Designing a nanobody against a HepT-like protein

The target, a HepT-like domain-containing protein from Nitrospirota: MKRQRIPDLISEIKDEFNIIGILVSDIKETSNELPKSQKKKRIYEESLALKLHNFYTGCERIFQKIADDINGGVPHSIDWHKRLLKSMSLEIEKIRPSVISKETAKALEEYLAFRHVVRNIYGFEIDSERLHRLIEKLDGTYKMMKKEIDAFVDFLRELSE

The starting nanobody: QVQLVESGGGLVRTGGSLRLSCAASGSGGYPGIFKWYRQAPGLQREWIATIYDGGLIRYASSVEGRFTGSRENEETVYLYLNNLEPEDTAVYYCEVFVYGTGETYWGQGTQVTVSS

Predicted structure:
Amino acid sequence: MKRQRIPDLISEIKDEFNIIGILVSDIKETSNELPKSQKKKRIYEESLALKLHNFYTGCERIFQKIADDINGGVPHSIDWHKRLLKSMSLEIEKIRPSVISKETAKALEEYLAFRHVVRNIYGFEIDSERLHRLIEKLDGTYKMMKKEIDAFVDFLRELSE
Amino acid sequence: QVQLVESGGGLVRTGGSLRLSCAASGSGGYPGIFKWYRQAPGLQREWIATIYDGGLIRYASSVEGRFTGSRENEETVYLYLNNLEPEDTAVYYCEVFVYGTGETYWGQGTQVTVSS
């Protein structure tokens, strides 16, 4: 990777994390406003499911940027989403350390698996219990991931020196 | 909770060598990134080396070529101090970032004194 590229990569990671942080706050606010009416509750849950999809997509954008600049590219297989996530929990000998822990990758796998929002006109296929468990874990997962990616950003800064 | 213990410091003559060790113990998480620092009296703490998982090691320019880091296992790292000079006199500290918890821990330090 070119030395000039490292500051750009750092900025891109930070910009995306800022967006993810705003989304995490939005999800918490939306969840706290959950109405008791089952019809209105379903509308809120559909919104929350889309927001969780976007949360993982934001995390994945960070991982794609790291893979493109450091790993030599994003996996091209049909299961590339899962392979990309796993690769972030592994070091690459003499190239880079782990980006996230195996524990964080395992937590994020649940959001990846949930990301497949059923796009039909009924919306009945959202697993409400699963949705709310993921929302409950979200803040902890985000905070752990942020600490770990901040440590990875420190590695990138050392490379540019 | 993780506890760090540095050892291996002592008094050595100019040109001598020492091996410092840093051992992490306790529960929770996985020790991922070890850093070595030193602090001479009246000076700011100075970064010396970072030992990553996977064998990557980075050194401050002030010690590159004289100091060598190594990682024995997940919990233990070493710092080999060679060709020591009086200016290397300091308390040497170890820091660890623990994956899975995101917590950082410091040791209490080990004194290195280099005499003329």
């Amino acid at each position: 990777m070119k030395r000039q590229r490292i500051p750009d990569l750092i900025s891109e990671i930070k910009d995306e994390f800022n967006i993810i942080g705003i989304l995490v706050s939005d999800i918490k606010e939306t969840s706290n406003e959950l109405p008791k009416s089952q019809k209105k509750k379903r509308i809120y849950e559909e919104s929350l499911a889309l927001k969780l999809h976007n949360f993982y997509t934001g995390c994945e954008r960070i991982f794609q940027k790291i893979a493109d600049d450091i790993n030599g590219g994003v996996p091209h297989s049909i299961d590339w989403h899962k392979r990309l996530l796993k690769s972030m929990s592994l070091e690459i000998e003499k190239i880079r350390p782990s980006v996230i822990s195996k524990e964080t990758a395992k937590a994020l796998e649940e959001y990846l698996a949930f990301r497949h929002v059923v796009r039909n006109i009924y919306g009945f296929e959202i697993d409400s219990e699963r949705l709310h468990r993921l929302i409950e874990k979200l803040d902890g997962t985000y905070k752990m991931m942020k600490k770990e990616i901040d440590a990875f950003v420190d590695f990138l800064r050392e490379l540019s020196e | 909770q993780v506890q760090l213990v540095e050892s291996g410091g002592g008094l050595v003559r100019t040109g001598g060598s020492l091996r410092l060790s840093c051992a992490a113990s306790g529960s929770g998480g996985y020790p991922g990134i070890f850093k070595w620092y030193r602090q001479a009296p009246g000076l700011q703490r100075e970064w010396i080396a970072t030992i990553y998982d996977g064998g990557l090691i980075r050194y401050a320019s002030s010690v590159e070529g004289r100091f060598t880091g190594s990682r024995e296992n997940e919990e233990t790292v070493y710092l080999y101090l060679n060709n020591l000079e009086p200016e290397d006199t300091a308390v040497y500290y170890c820091e660890v970032f623990v994956y899975g918890t995101g917590e950082t821990y410091w040791g209490q330090g080990t004194q290195v004194t280099v005499s003329s």

The site combines a target loop, E91 to S101, with helical residues including E103, K147, E148, A151, F155 and E158. The nanobody meets it mainly through CDR2 and CDR3. Numbering runs sequentially along each chain and follows no antibody scheme. All structures and effects on binding are computational predictions, not measurements. Each round changes the best design so far, called the working design, and is compared with it.

1. With Y52S in CDR2, the modelled interface deteriorates sharply. The binder's tyrosine lies against target P97 and F155 and hydrogen-bonds to E158, whereas the serine variant has no reliable bound arrangement. Serine keeps a hydroxyl but probably lacks the reach and surface to do either job. The change is discarded.

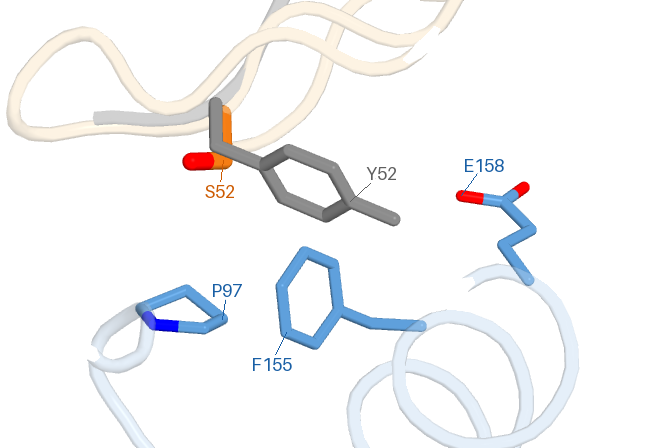
Y52S beside target P97, F155 and E158, with the old side chain gray, the new one orange and target residues blue. These views use one predicted model apiece and draw its polar contacts as dashes; a bond that most other predictions lack is treated as absent in the text.

2. K35Y in CDR1 and G100F in CDR3 give a much poorer predicted binder, and both are dropped. Originally, binder K35 only grazes target D154, and the backbone of G100 hydrogen-bonds to target E148. The variant cannot be placed with confidence. Losing a charge or crowding a close backbone approach could each be responsible.

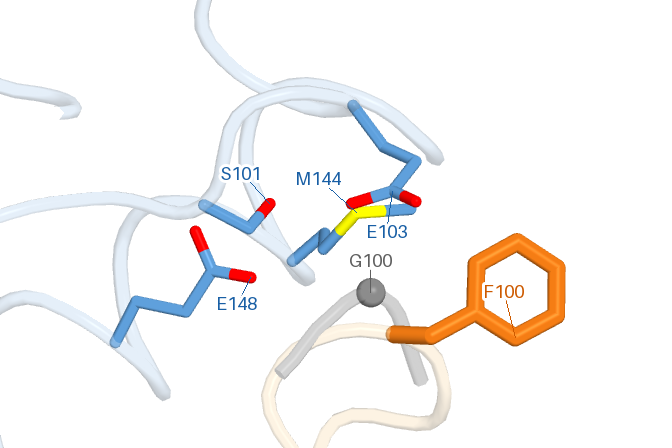
G100F, overlaid on the earlier pose, near target S101, E103, M144 and E148.

3. D53L and Y99R together make the modelled interface far worse, and neither is kept. Binder D53 hydrogen-bonds to target S98, while Y99 bonds to that residue's backbone and rests against S98, S101 and E148. No dependable complex emerges for the variant. Leucine's side chain cannot hydrogen-bond, which may matter, but the arginine could also contribute.

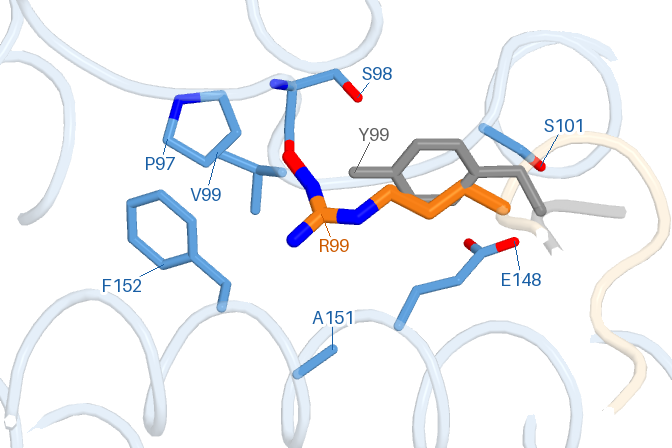
Y99R among target residues including S98, S101 and E148.

4. D53Y and E103Y also yield a far poorer predicted binder, with no credible pose. They remove the aspartate that bonds to target S98 and the binder glutamate that forms a salt bridge with target K147. A bulky ring may fit badly at 53, though the effects cannot be separated. The starting sequence remains the working design.

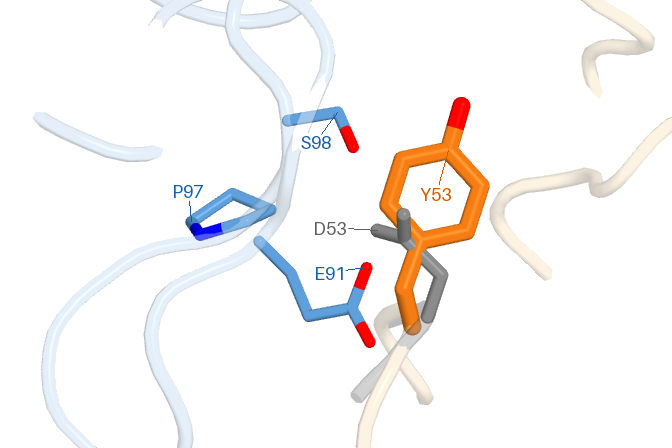
D53Y, overlaid on the earlier pose, near target E91, P97 and S98.

5. D53E leaves the modelled interface essentially unchanged. Glutamate preserves the hydrogen bond to target S98 and now leans against E91, but like aspartate it puts a negative charge beside that acidic residue. The position apparently tolerates a longer side chain of the same chemistry. Aspartate stays.

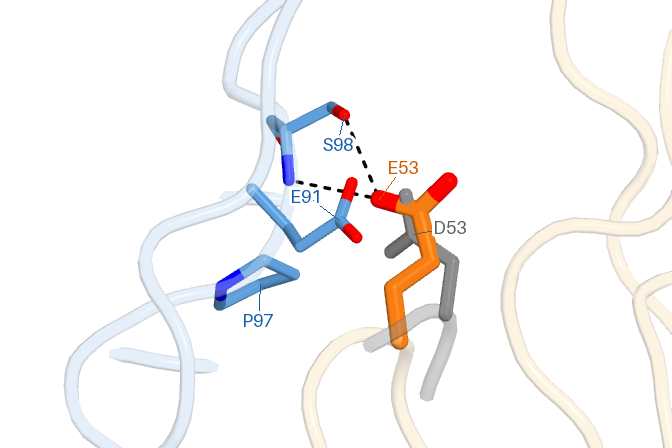
D53E beside target E91, P97 and S98.

6. With G55D in CDR2, the modelled interface improves. Glycine makes no consistent contact, whereas aspartate settles against target K94, and elsewhere binder Y30 comes to rest on target E103. The added contact, and perhaps the lysine's positive charge, seem to outweigh the nearness of acidic target E93. This variant becomes the working design.

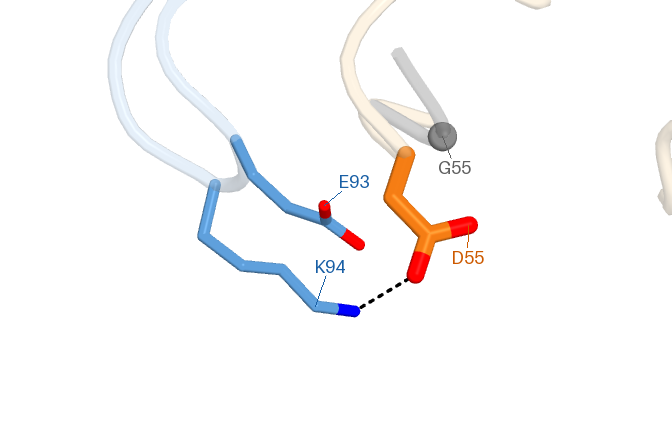
G55D beside target E93 and K94.

7. Y52M and G102W cause a large deterioration in the modelled interface and are set aside. The ring that covers target P97, F155 and E158 gives way to a flexible chain lacking its hydroxyl, and a CDR3 glycine that skims target K147 becomes very bulky. The variant's placement is uncertain. The result fits round 1, although tryptophan may share the blame.

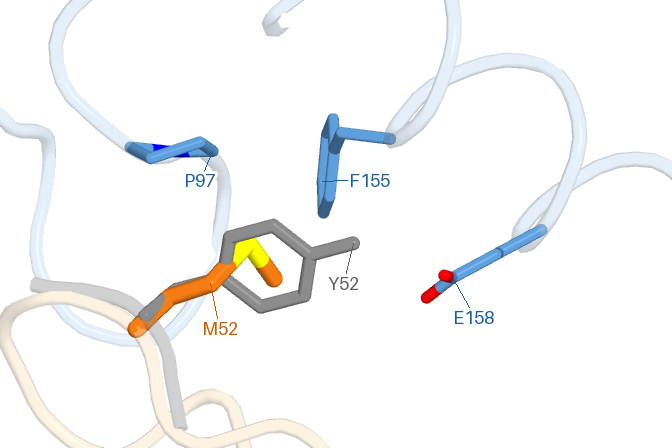
Y52M, overlaid on the earlier pose, near target P97, F155 and E158.

8. Y52R with G54A is a much poorer predicted binder, again without a trustworthy pose, and is not adopted. Arginine could in principle pair with target E158, but may not reproduce tyrosine's fit against P97 and F155. Binder G54 makes a backbone-to-backbone hydrogen bond with target K94, which even a methyl group might disturb.

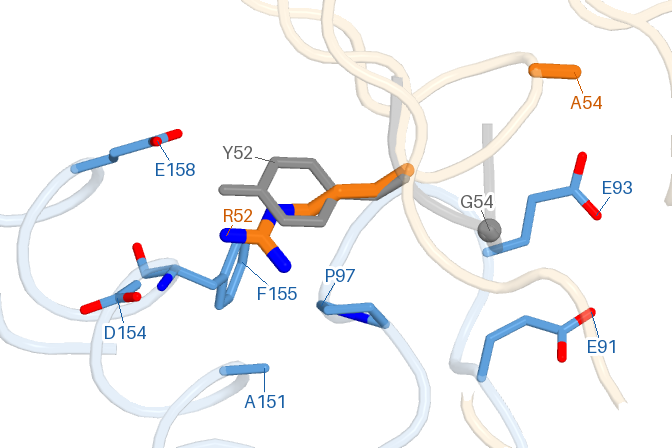
Y52R and G54A, overlaid on the earlier pose, near target residues including E91, P97, F155 and E158.

9. L56I and E103Q make no appreciable difference to the modelled interface, so the working design stands. Isoleucine retains leucine's contacts with target K94, I95 and R96 but trades F155 for P97, and binder R58 gains contact with target L159. Glutamine gives up the salt bridge and only brushes target K147. Either that bridge matters little or the other shifts offset its loss.

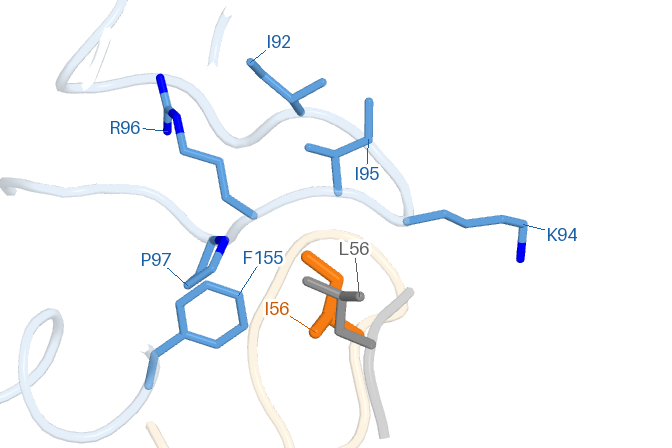
L56I beside target K94, I95, R96, P97 and F155.

10. Y30R, L56I and Y99K produce a better predicted binder, and all are carried forward. In CDR1, arginine turns simple contact with target E103 into a salt bridge. Isoleucine adds target P97, this time keeping F155. Lysine loses tyrosine's broad contact with the target but keeps the bond to the S98 backbone and also bonds to its side chain. The binder's own E103 loses its bridge to target K147, which thus looks dispensable. Added positive charge plausibly suits this glutamate-rich region, but no single change can be credited.

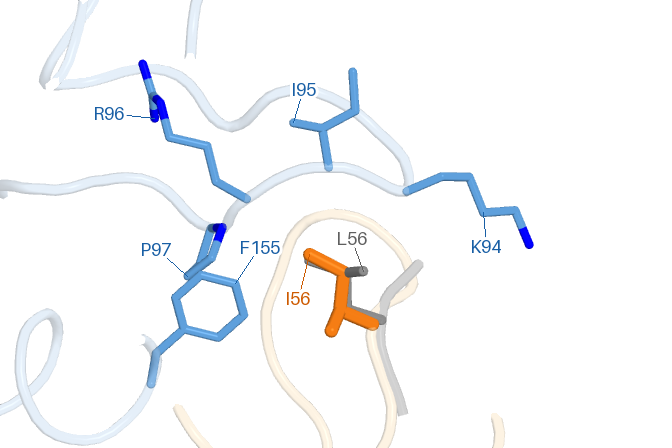
L56I against target K94, I95, R96, P97 and F155.

11. G32L in CDR1 and T101Q in CDR3 improve the modelled interface, and both join the working design. Their own contacts do not explain why: position 32 has no stable target contact before or after, and 101 still only grazes target M144. The gains lie elsewhere, as binder K35 forms a salt bridge with target D154, framework W47 meets target E158, and T50 hydrogen-bonds to that same glutamate. A shift in loop shape or seating may be responsible.

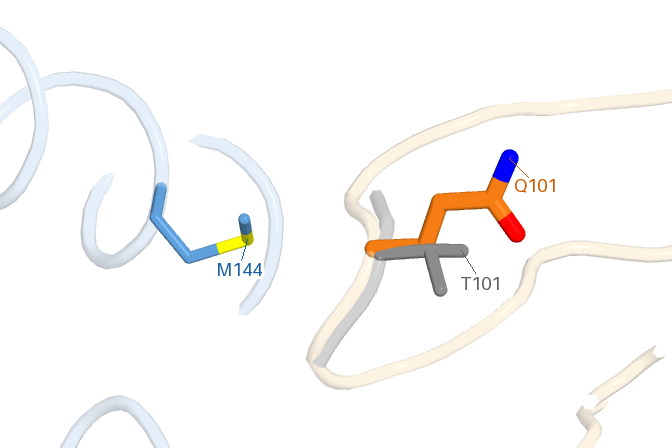
T101Q near target M144.

12. Under I56L and G100F the modelled interface deteriorates severely, and both are rejected. Binder I56 spans target K94 to P97 and F155, and G100 bonds through its backbone to target E148. The variant finds no convincing pose. Because leucine served at 56 in earlier designs and G100F also featured in round 2, phenylalanine is the likelier cause.

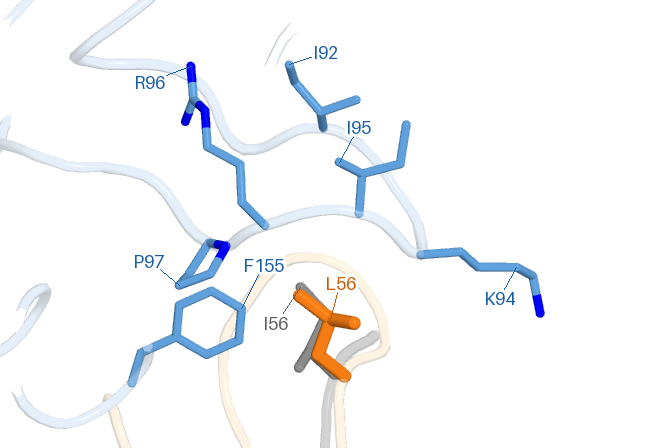
I56L near target K94, I95, R96, P97 and F155.

13. D53S and R58K in CDR2 give a markedly poorer predicted binder, and the pair is dropped. Serine exchanges aspartate's contacts with target P97 and S98 for a hydrogen bond to E91. Lysine still touches target E158, but loses arginine's bond to its backbone and the contact with L159. Binder Y52 also lies less closely against target E158, and I56 leaves F155, suggesting that CDR2 loosens from the helix.

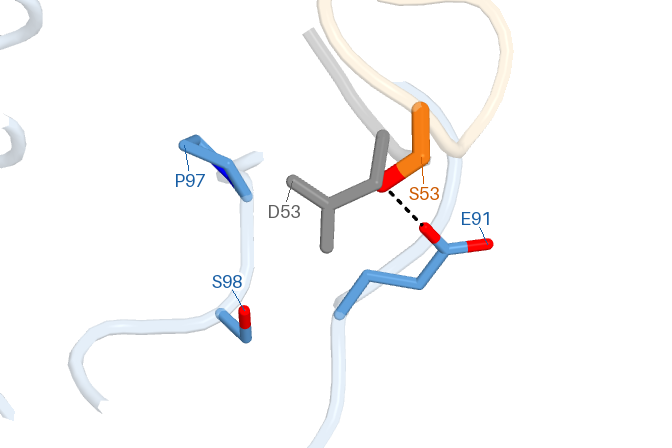
D53S beside target E91, P97 and S98.

14. P31D and D53S improve the modelled interface, and both are retained. Serine again hydrogen-bonds to target E91, replacing a likely charge repulsion, while the new CDR1 aspartate only lightly touches target S98. Binder T50 gains packing with target E158, and R58 with F155, although Y52 loses a bond to the F155 backbone and I56 leaves target I95. Since serine is accepted here, R58K probably caused the decline in round 13, unless P31D compensates.

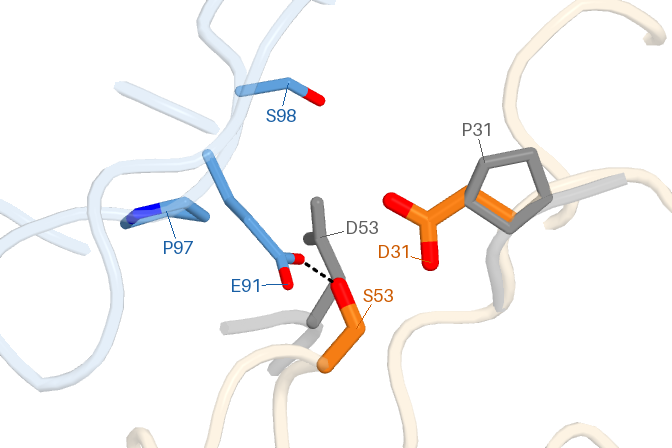
D53S and P31D near target E91, P97 and S98.

15. After T50V and D55P in CDR2, the modelled interface is far worse, and neither is kept. Valine matches threonine's shape but lacks its hydroxyl, losing the hydrogen bond and most contact with target E158. Proline loses aspartate's contact with target K94, and binder G54 loses its backbone bond there, perhaps because proline constrains the turn. Binder W47 and I56 part from target E161 and F155, respectively. A new bond from binder D31 to target S98 evidently does not compensate.

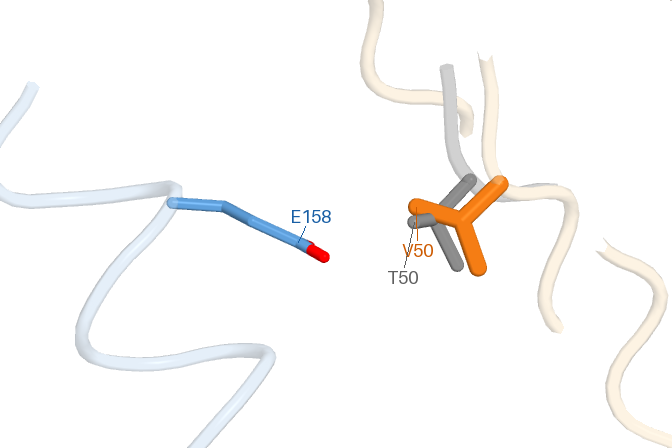
T50V beside target E158.

The best design is that of round 14, carrying Y30R, P31D, G32L, D53S, G55D, L56I, Y99K and T101Q. Its interface is confidently modelled, and it is a far better predicted binder than the start.

Final sequence: QVQLVESGGGLVRTGGSLRLSCAASGSGGRDLIFKWYRQAPGLQREWIATIYSGDIIRYASSVEGRFTGSRENEETVYLYLNNLEPEDTAVYYCEVFVKGQGETYWGQGTQVTVSS

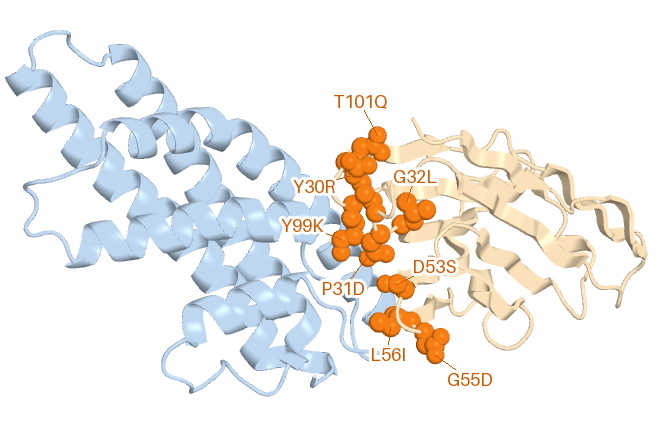
The final complex, with the target pale blue, the binder pale orange and side chains that differ from the start as orange spheres.

The predictions favor a binder whose CDR2 covers target P97 and F155, using tyrosine at 52, an aliphatic side chain at 56 and arginine at 58. Hydroxyls at binder 50 and 52 serve target E158. Along the target loop, they favor small, polar serine at 53 facing E91, glycine at 54 for backbone bonding, and aspartate at 55 against K94. Basic residues at binder 30 and 35 complement target E103 and D154. In CDR3, F97 rests on target K147, E148 and A151, K99 bonds to S98, and glycines 100 and 102 bond to the helix through their backbones.

The clearest thing to avoid is loss of the binder's Y52. Large side chains at 53, 100 or 102, alanine at 54, tyrosine at 35, valine at 50, proline at 55 and lysine at 58 also appear in much poorer predicted binders, but only alongside other changes, so those warnings are less certain.